Mutating a nanobody against bacterial ribosomal protein uL18

The target was the bacterial large ribosomal subunit protein uL18.

Target sequence: MREKSRKLRVRAKLPGGRPRLSVFVSNRHILAQVIDDEKGKTLVAASDKEAGGGKTIAVAKKVGEILGKKAVAKKVVKVVFDRGGRSYHGRVKALAEGARAQGLEF

Starting nanobody, numbered sequentially along the chain: QVQLQESGGGLVQAGGSLRLSCAASGSTSNIYAMGWYRQAPGKEREFVAGIFDDGYTNYADSVKGRFTISRDNDTVYLQMNSLKPEDTAVYYCAAIAYVRGGPGELTTYWGQGTQVTVSS

Computed backbone of the complex, before any changes:
Amino acid sequence: MREKSRKLRVRAKLPGGRPRLSVFVSNRHILAQVIDDEKGKTLVAASDKEAGGGKTIAVAKKVGEILGKKAVAKKVVKVVFDRGGRSYHGRVKALAEGARAQGLEF
Amino acid sequence: QVQLQESGGGLVQAGGSLRLSCAASGSTSNIYAMGWYRQAPGKEREFVAGIFDDGYTNYADSVKGRFTISRDNDTVYLQMNSLKPEDTAVYYCAAIAYVRGGPGELTTYWGQGTQVTVSS
């Protein structure tokens, strides 16, 4: 009975494991990636240079929005958020909110 | 295209030090950042340290004060001091580069990894 659900292309929507949203933030730069640990490769990435440059909360939110849009376009919706040891506030929080606004779930 | 070659891994006792190297070759002028990730058996790949093309760095909290990333041209180094058994992992070099085709096209190149084993 349960084997019939495996015939549908719908199982392509069911994650076997979740990619990792990895955030790399310095005092001057913002970089985010969605990484597929099973394949050892990056699925999408976005940086402050794509968001018009700078280090503000507004730039961080835009980086998150760009990343989320790219991820959803590749049908990556559910991810694990990796703050890289940073606290969940400021630019890291803004990036996460931007990604969620575009449809990422974490 | 960017090719990455890691080296410097090995077996070391707790409290010891290792220095990892990652040499980038090929089309390296578009590299925006380089860094190190690590993956222990059965765990997800996690960020360790990164360095941007202008020299700014960032570290995971678990390695701050013990690890130092540096860059000399297209080679990135990770000096690992005060090693602990929980640092045992395969360490992967990553290079994040803009590819041609315009702004917003980022690609990450990954090395094959170098094993670091810290014995108690």

Every structure and binding outcome described here came from computation, not experiment.

1. The first design carried A33G in CDR1, where the alanine rested against target F24. The mutant was predicted to bind the target far less avidly than its parent, the starting nanobody. No reliable binding pose emerged. Glycine probably left a gap beside the aromatic ring and may also have loosened the loop.

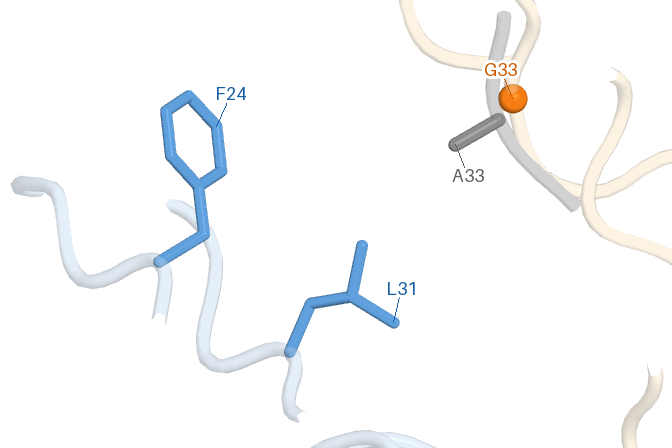
A33G near target F24 and L31, with the old side chain in gray, the new one in orange and target residues in blue. Only one of the repeated predictions is pictured each time, with dashes for its possible hydrogen bonds; only those that persist from model to model count as bonds in the text.

2. Y98L changed a CDR3 tyrosine that hydrogen-bonded to target S47 and lay against target K49. The predicted call was a large reduction in binding. The mutant could not be placed on the target with confidence. Leucine has neither a flat ring nor a hydroxyl, and either loss could have mattered.

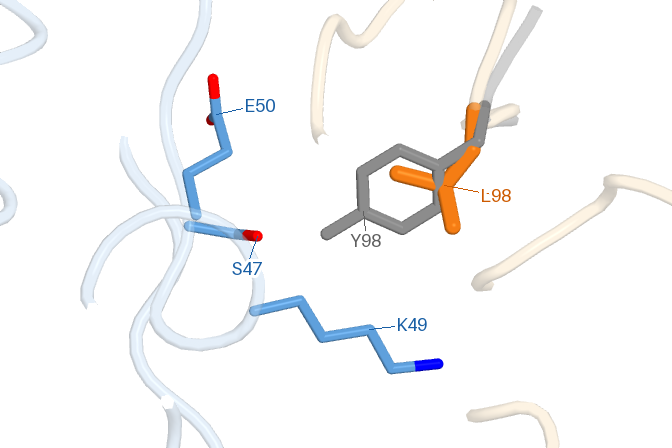
Y98L with target S47, K49 and E50.

3. G50E and Y56N were made together in CDR2, where G50 grazed target F24 and Y56 lay on target N27 and R28. This binder was expected to bind much more weakly than the parent. Its position on the target was uncertain. A charged side chain crowded against target F24 was a plausible cause, but the mutations were not tested separately.

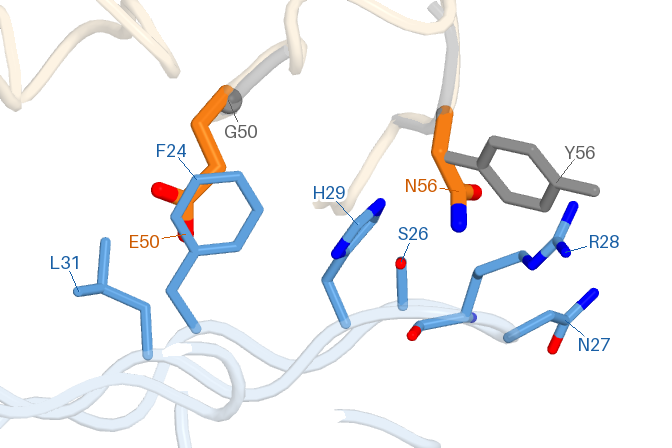
G50E and Y56N laid onto the parent's pose, with target F24, N27 and R28.

4. F52Y and D54L also altered CDR2. F52 nestled among target F24, S26, H29 and L31, while D54 touched and hydrogen-bonded to target H29. With both mutations made, recognition of the target was predicted to deteriorate sharply. No dependable complex was obtained. A hydroxyl forced into a snug site, the loss of the aspartate's hydrogen bond, or both could have been responsible.

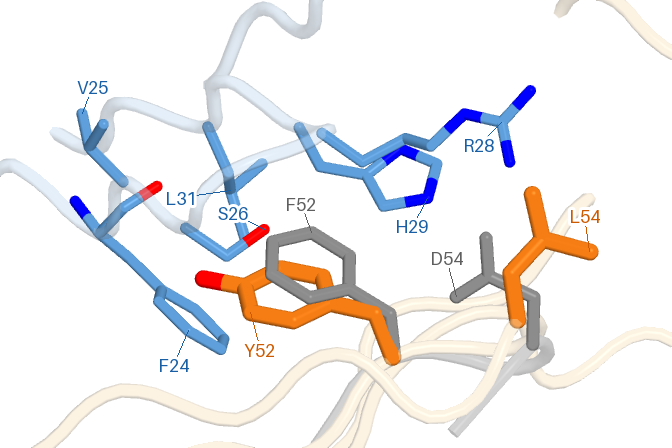
F52Y and D54L laid onto the parent's pose, with target F24, S26, H29 and L31.

5. Y32H replaced a CDR1 tyrosine that hydrogen-bonded to target H29 and D48 and leaned on target S47 and K49. The mutant was expected to bind less avidly than the parent. Its contacts could not be assigned reliably. The smaller, more polar histidine ring may have covered this patch less well.

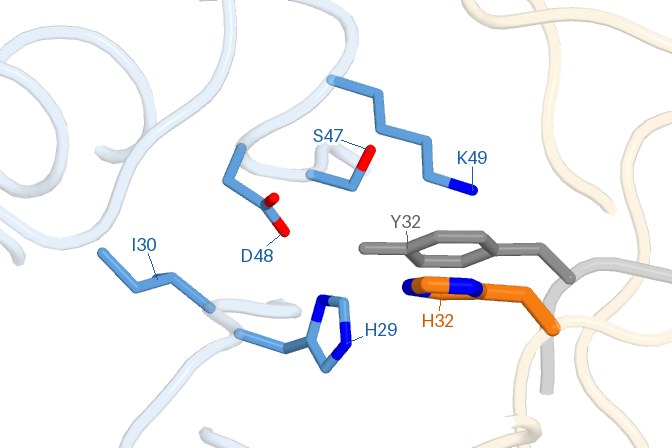
Y32H with target H29, S47, D48 and K49.

6. F52L changed only the CDR2 ring that sat among target F24, S26, H29 and L31. The prediction was greatly reduced binding. No convincing pose was found. Since leucine is also hydrophobic, the site seemed to need the size or flat shape of phenylalanine as well.

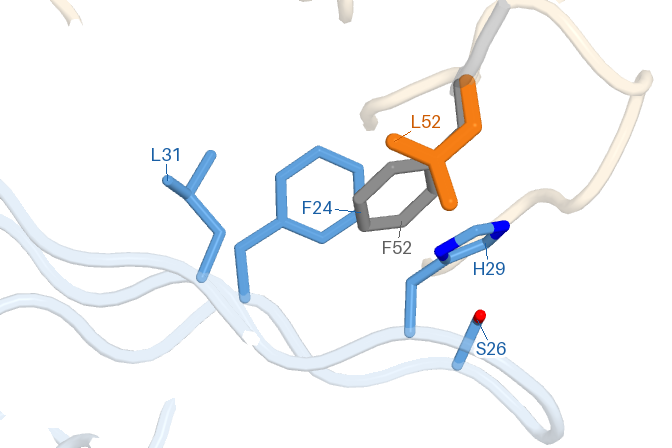
F52L laid onto the parent's pose, with target F24, S26, H29 and L31.

7. Y98F and G104Y were combined in CDR3, where Y98 engaged target S47 and K49, and G104 brushed target E50 and K70. This binder was computed to bind far more weakly than the parent. The arrangement of the complex remained unresolved. Phenylalanine could not supply the hydrogen bond to target S47, and a bulky replacement for glycine may have distorted the loop, but the two effects could not be separated.

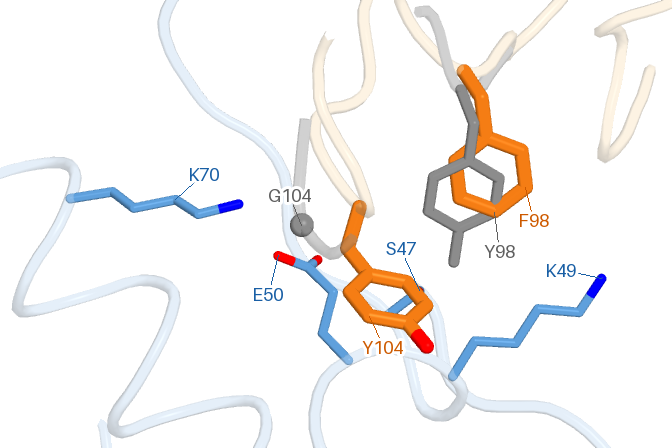
Y98F and G104Y with target S47, K49, E50 and K70.

8. Y56S and N58D changed CDR2. Y56 lay on target N27 and R28, while N58 touched target F24 and V25 and hydrogen-bonded to the latter's backbone. With this pair made, recognition was predicted to improve, and the design became the parent. S56 hydrogen-bonded to target S26 and touched target R28. D58 kept the asparagine's contacts and added a salt bridge to target R86. Elsewhere, binder Y98 reached target E50, and binder Y37 lost its hydrogen bond to target S22. A small polar residue and an added negative charge plausibly suited these arginine-bearing loops, though neither mutation could be credited alone.

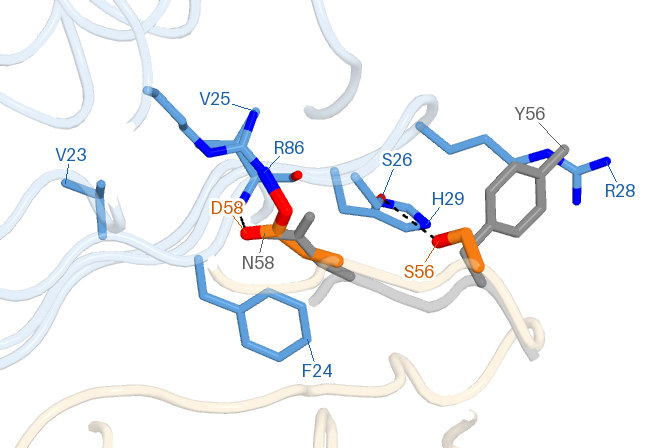
Y56S and N58D with target F24, V25, S26, R28 and R86.

9. D58Y was paired with Y98F. In CDR2, D58 held target F24, V25 and R86, and in CDR3, Y98 hydrogen-bonded to target S47 and touched target K49 and E50. The mutant was predicted to bind less avidly than the parent. Y58 packed against the same target residues and hydrogen-bonded to the arginine, but lost the salt bridge and the backbone hydrogen bond. F98 retained only target K49. Binder Y37 regained target S22, while binder S56 left target R28. Lost polar contacts at either mutated site may have outweighed the gains.

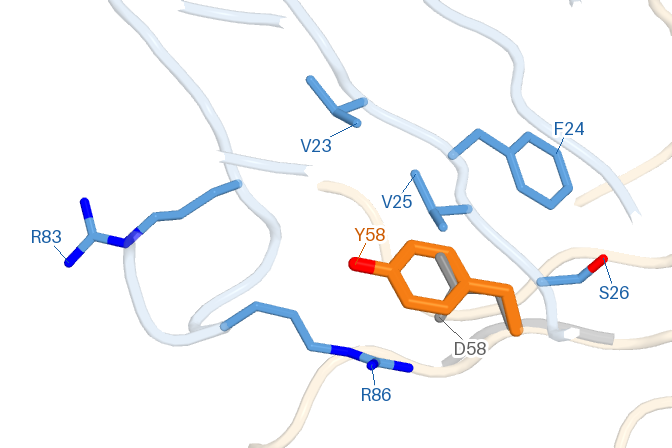
D58Y with target F24, V25 and R86.

10. S56F and D58N replaced the CDR2 serine that met target S26 and R28 and the aspartate that paired with target R86. The predicted call was a steep fall in binding. No trustworthy pose resulted. Asparagine merely restored the starting residue, which cast suspicion on a large nonpolar ring beside a polar target loop, although losing the charge could have contributed.

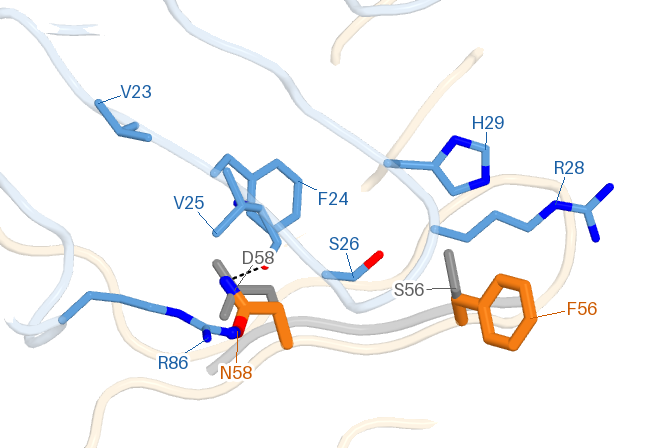
S56F and D58N with target V25, S26, R28 and R86.

11. D58H came with L106I. D58 in CDR2 contacted target F24, V25 and R86, and L106 in CDR3 covered target A45 and A46. This binder was expected to bind more weakly than the parent. I106 kept both alanine contacts, while H58 traded the salt bridge for hydrogen bonds to target R86 and the backbone of target G84. Nearby contacts shifted too, with binder S56 losing target R28 and binder Y98 losing target E50. The extra hydrogen bonds may not have made up for the charge, but a cost from isoleucine could not be excluded.

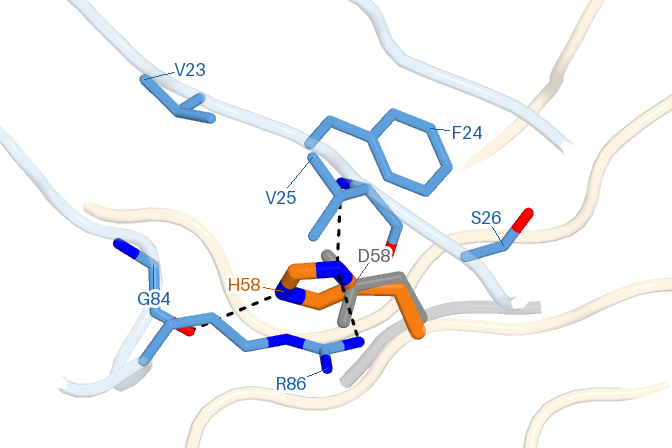
D58H with target F24, V25, G84 and R86.

12. Y32F removed the CDR1 hydroxyl that hydrogen-bonded to target H29 and D48. With this mutation made, recognition was predicted to continue essentially unaltered, and the parent was kept. F32 lay against target H29, S47 and K49. Binder D53 gained a salt bridge to target K49, while binder Y98 lost target E50. Taken with Y32H, this suggested that the six-membered ring mattered more than its hydroxyl.

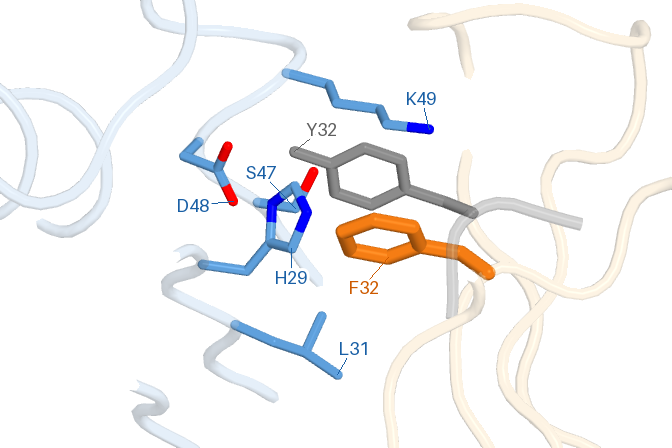
Y32F with target H29, S47, D48 and K49.

13. M34V altered a CDR1 residue that made only glancing contact with target F24. The mutant was predicted to bind more avidly than the parent and was carried forward. Valine was just as peripheral, so the contacts did not explain the gain. This position usually points into a nanobody's core, and a β-branched residue might have steadied the loop.

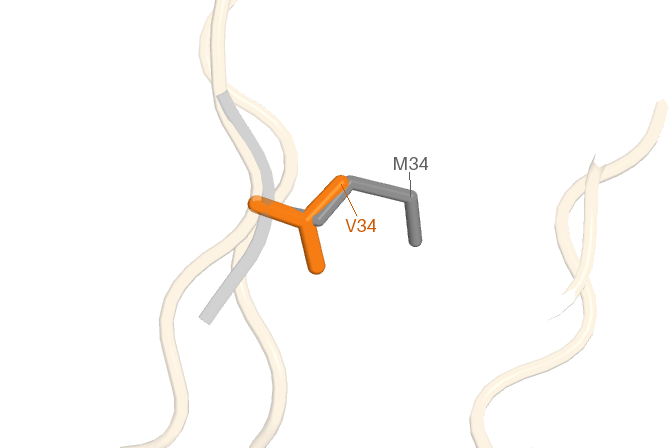
M34V, with no target residue close enough to be drawn.

14. F52W enlarged the CDR2 ring that now touched target F24, S26, H29, I30 and L31. The computed call was a large reduction in binding. Tryptophan reached the same residues, while binder D54 gained packing against target H29 and binder S56 lost target R28. These small shifts hardly explained so large a drop. Alongside F52L, the result suggested a site closely fitted to phenylalanine.

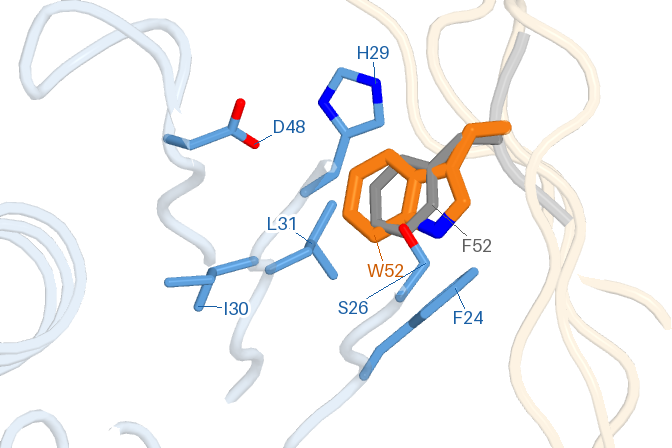
F52W with target F24, S26, H29, I30 and L31.

15. G50E was combined with L106I. G50 in CDR2 skimmed target F24, and L106 in CDR3 rested on target A45 and A46. This binder was predicted to bind much more weakly than the parent. It adopted a different pose, in which E50 formed a salt bridge with target R28 and a hydrogen bond with target H29, and I106 moved onto target F24 and L31. Since I106 had kept the leucine's contacts in design 11, lack of room for glutamate was the likelier cause, although G50E was never tested alone.

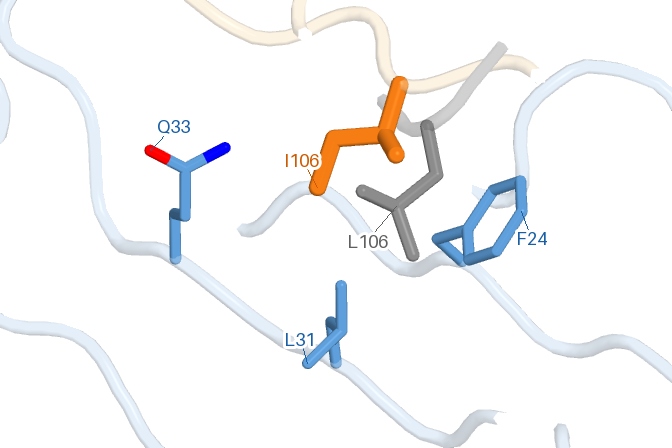
L106I with target F24, L31 and Q33, with the parent laid onto the mutant's pose.

16. I96F changed a CDR3 residue that touched target L31. With this mutation made, recognition was expected to improve, and the design became the parent. F96 kept target L31 and extended to target Q33. Binder L106 also reached target L31, although binder T108 lost its hydrogen bond to target Q33. Fuller packing over this target strand probably outweighed that loss.

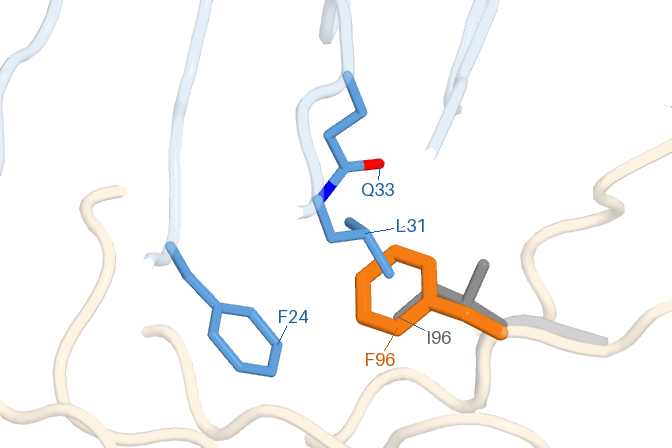
I96F with target F24, L31 and Q33.

17. G55D placed a charge at a CDR2 position that had no lasting contact with the target. The mutant was predicted to bind about as well as the parent, which was retained. Aspartate found no steady partner either, which probably explained the lack of effect.

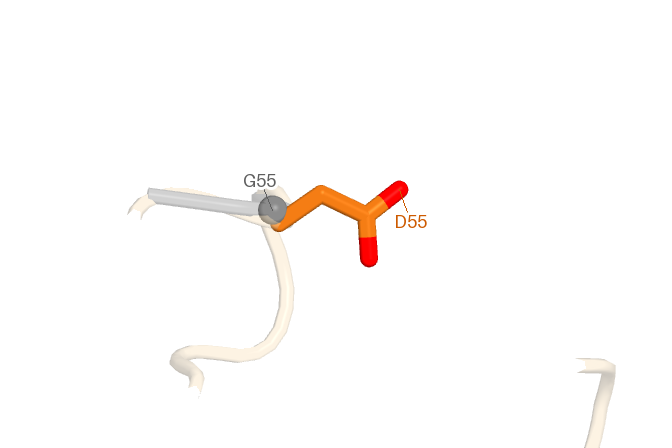
G55D, with no target residue near enough to be shown.

18. V99I enlarged a CDR3 side chain that did not consistently touch the target. The predicted call was no appreciable change in binding, and the parent was kept. Isoleucine also made no stable contact, so its extra carbon presumably had nothing to pack against.

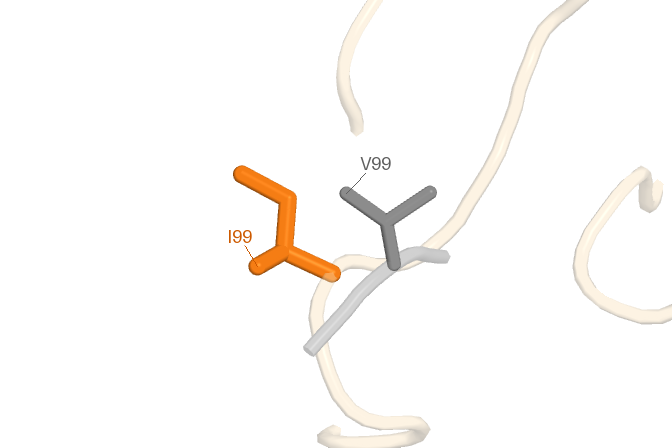
V99I, with no target residue within drawing range.

The best overall was design 16, which carried M34V, Y56S, N58D and I96F. It was predicted to bind far better than the starting nanobody, and its interface was modelled with confidence.

Final sequence: QVQLQESGGGLVQAGGSLRLSCAASGSTSNIYAVGWYRQAPGKEREFVAGIFDDGSTDYADSVKGRFTISRDNDTVYLQMNSLKPEDTAVYYCAAFAYVRGGPGELTTYWGQGTQVTVSS

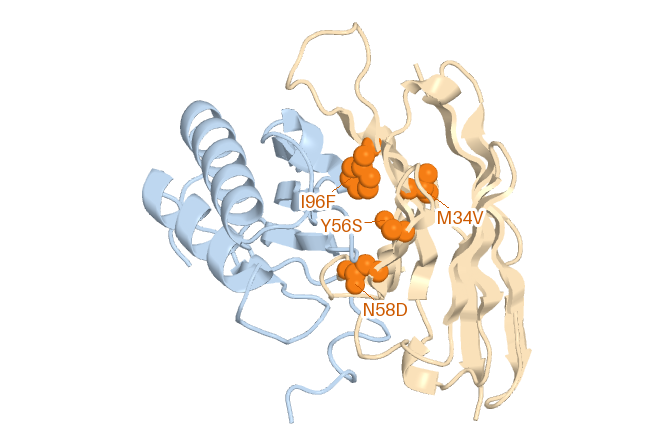
The whole final complex, with the target in pale blue, the binder in pale orange and the side chains that differ from the start as orange spheres.

Taken together, the predictions favored close hydrophobic packing around target F24 and L31. Binder A33, F47 and F52 covered the former, and binder F52, F96 and L106 covered the latter. Beside target S47 and K49, the binder did best with tyrosine or phenylalanine at 32 and tyrosine at 98. Binder framework residues Y37, E44, R45 and W110 also contacted the target, but their preferences were not tested.

At the target's polar loops, the favored binder pair was serine at 56 and aspartate at 58. Their hydrogen bonds to target S26 and the backbone of target V25 persisted in the final model. The salt bridge to target R86 did not, so charge pairing remained a tentative explanation. Valine was favored at binder position 34, apparently for indirect reasons.

The predictions argued against shrinking binder A33, resizing F52, or placing histidine at 32 or leucine at 98. Glutamate at 50, phenylalanine at 56 or 98, and rings at 58 also fared poorly, though only tested alongside other mutations. The changes at binder positions 55 and 99, which lacked steady target contacts, offered no predicted benefit.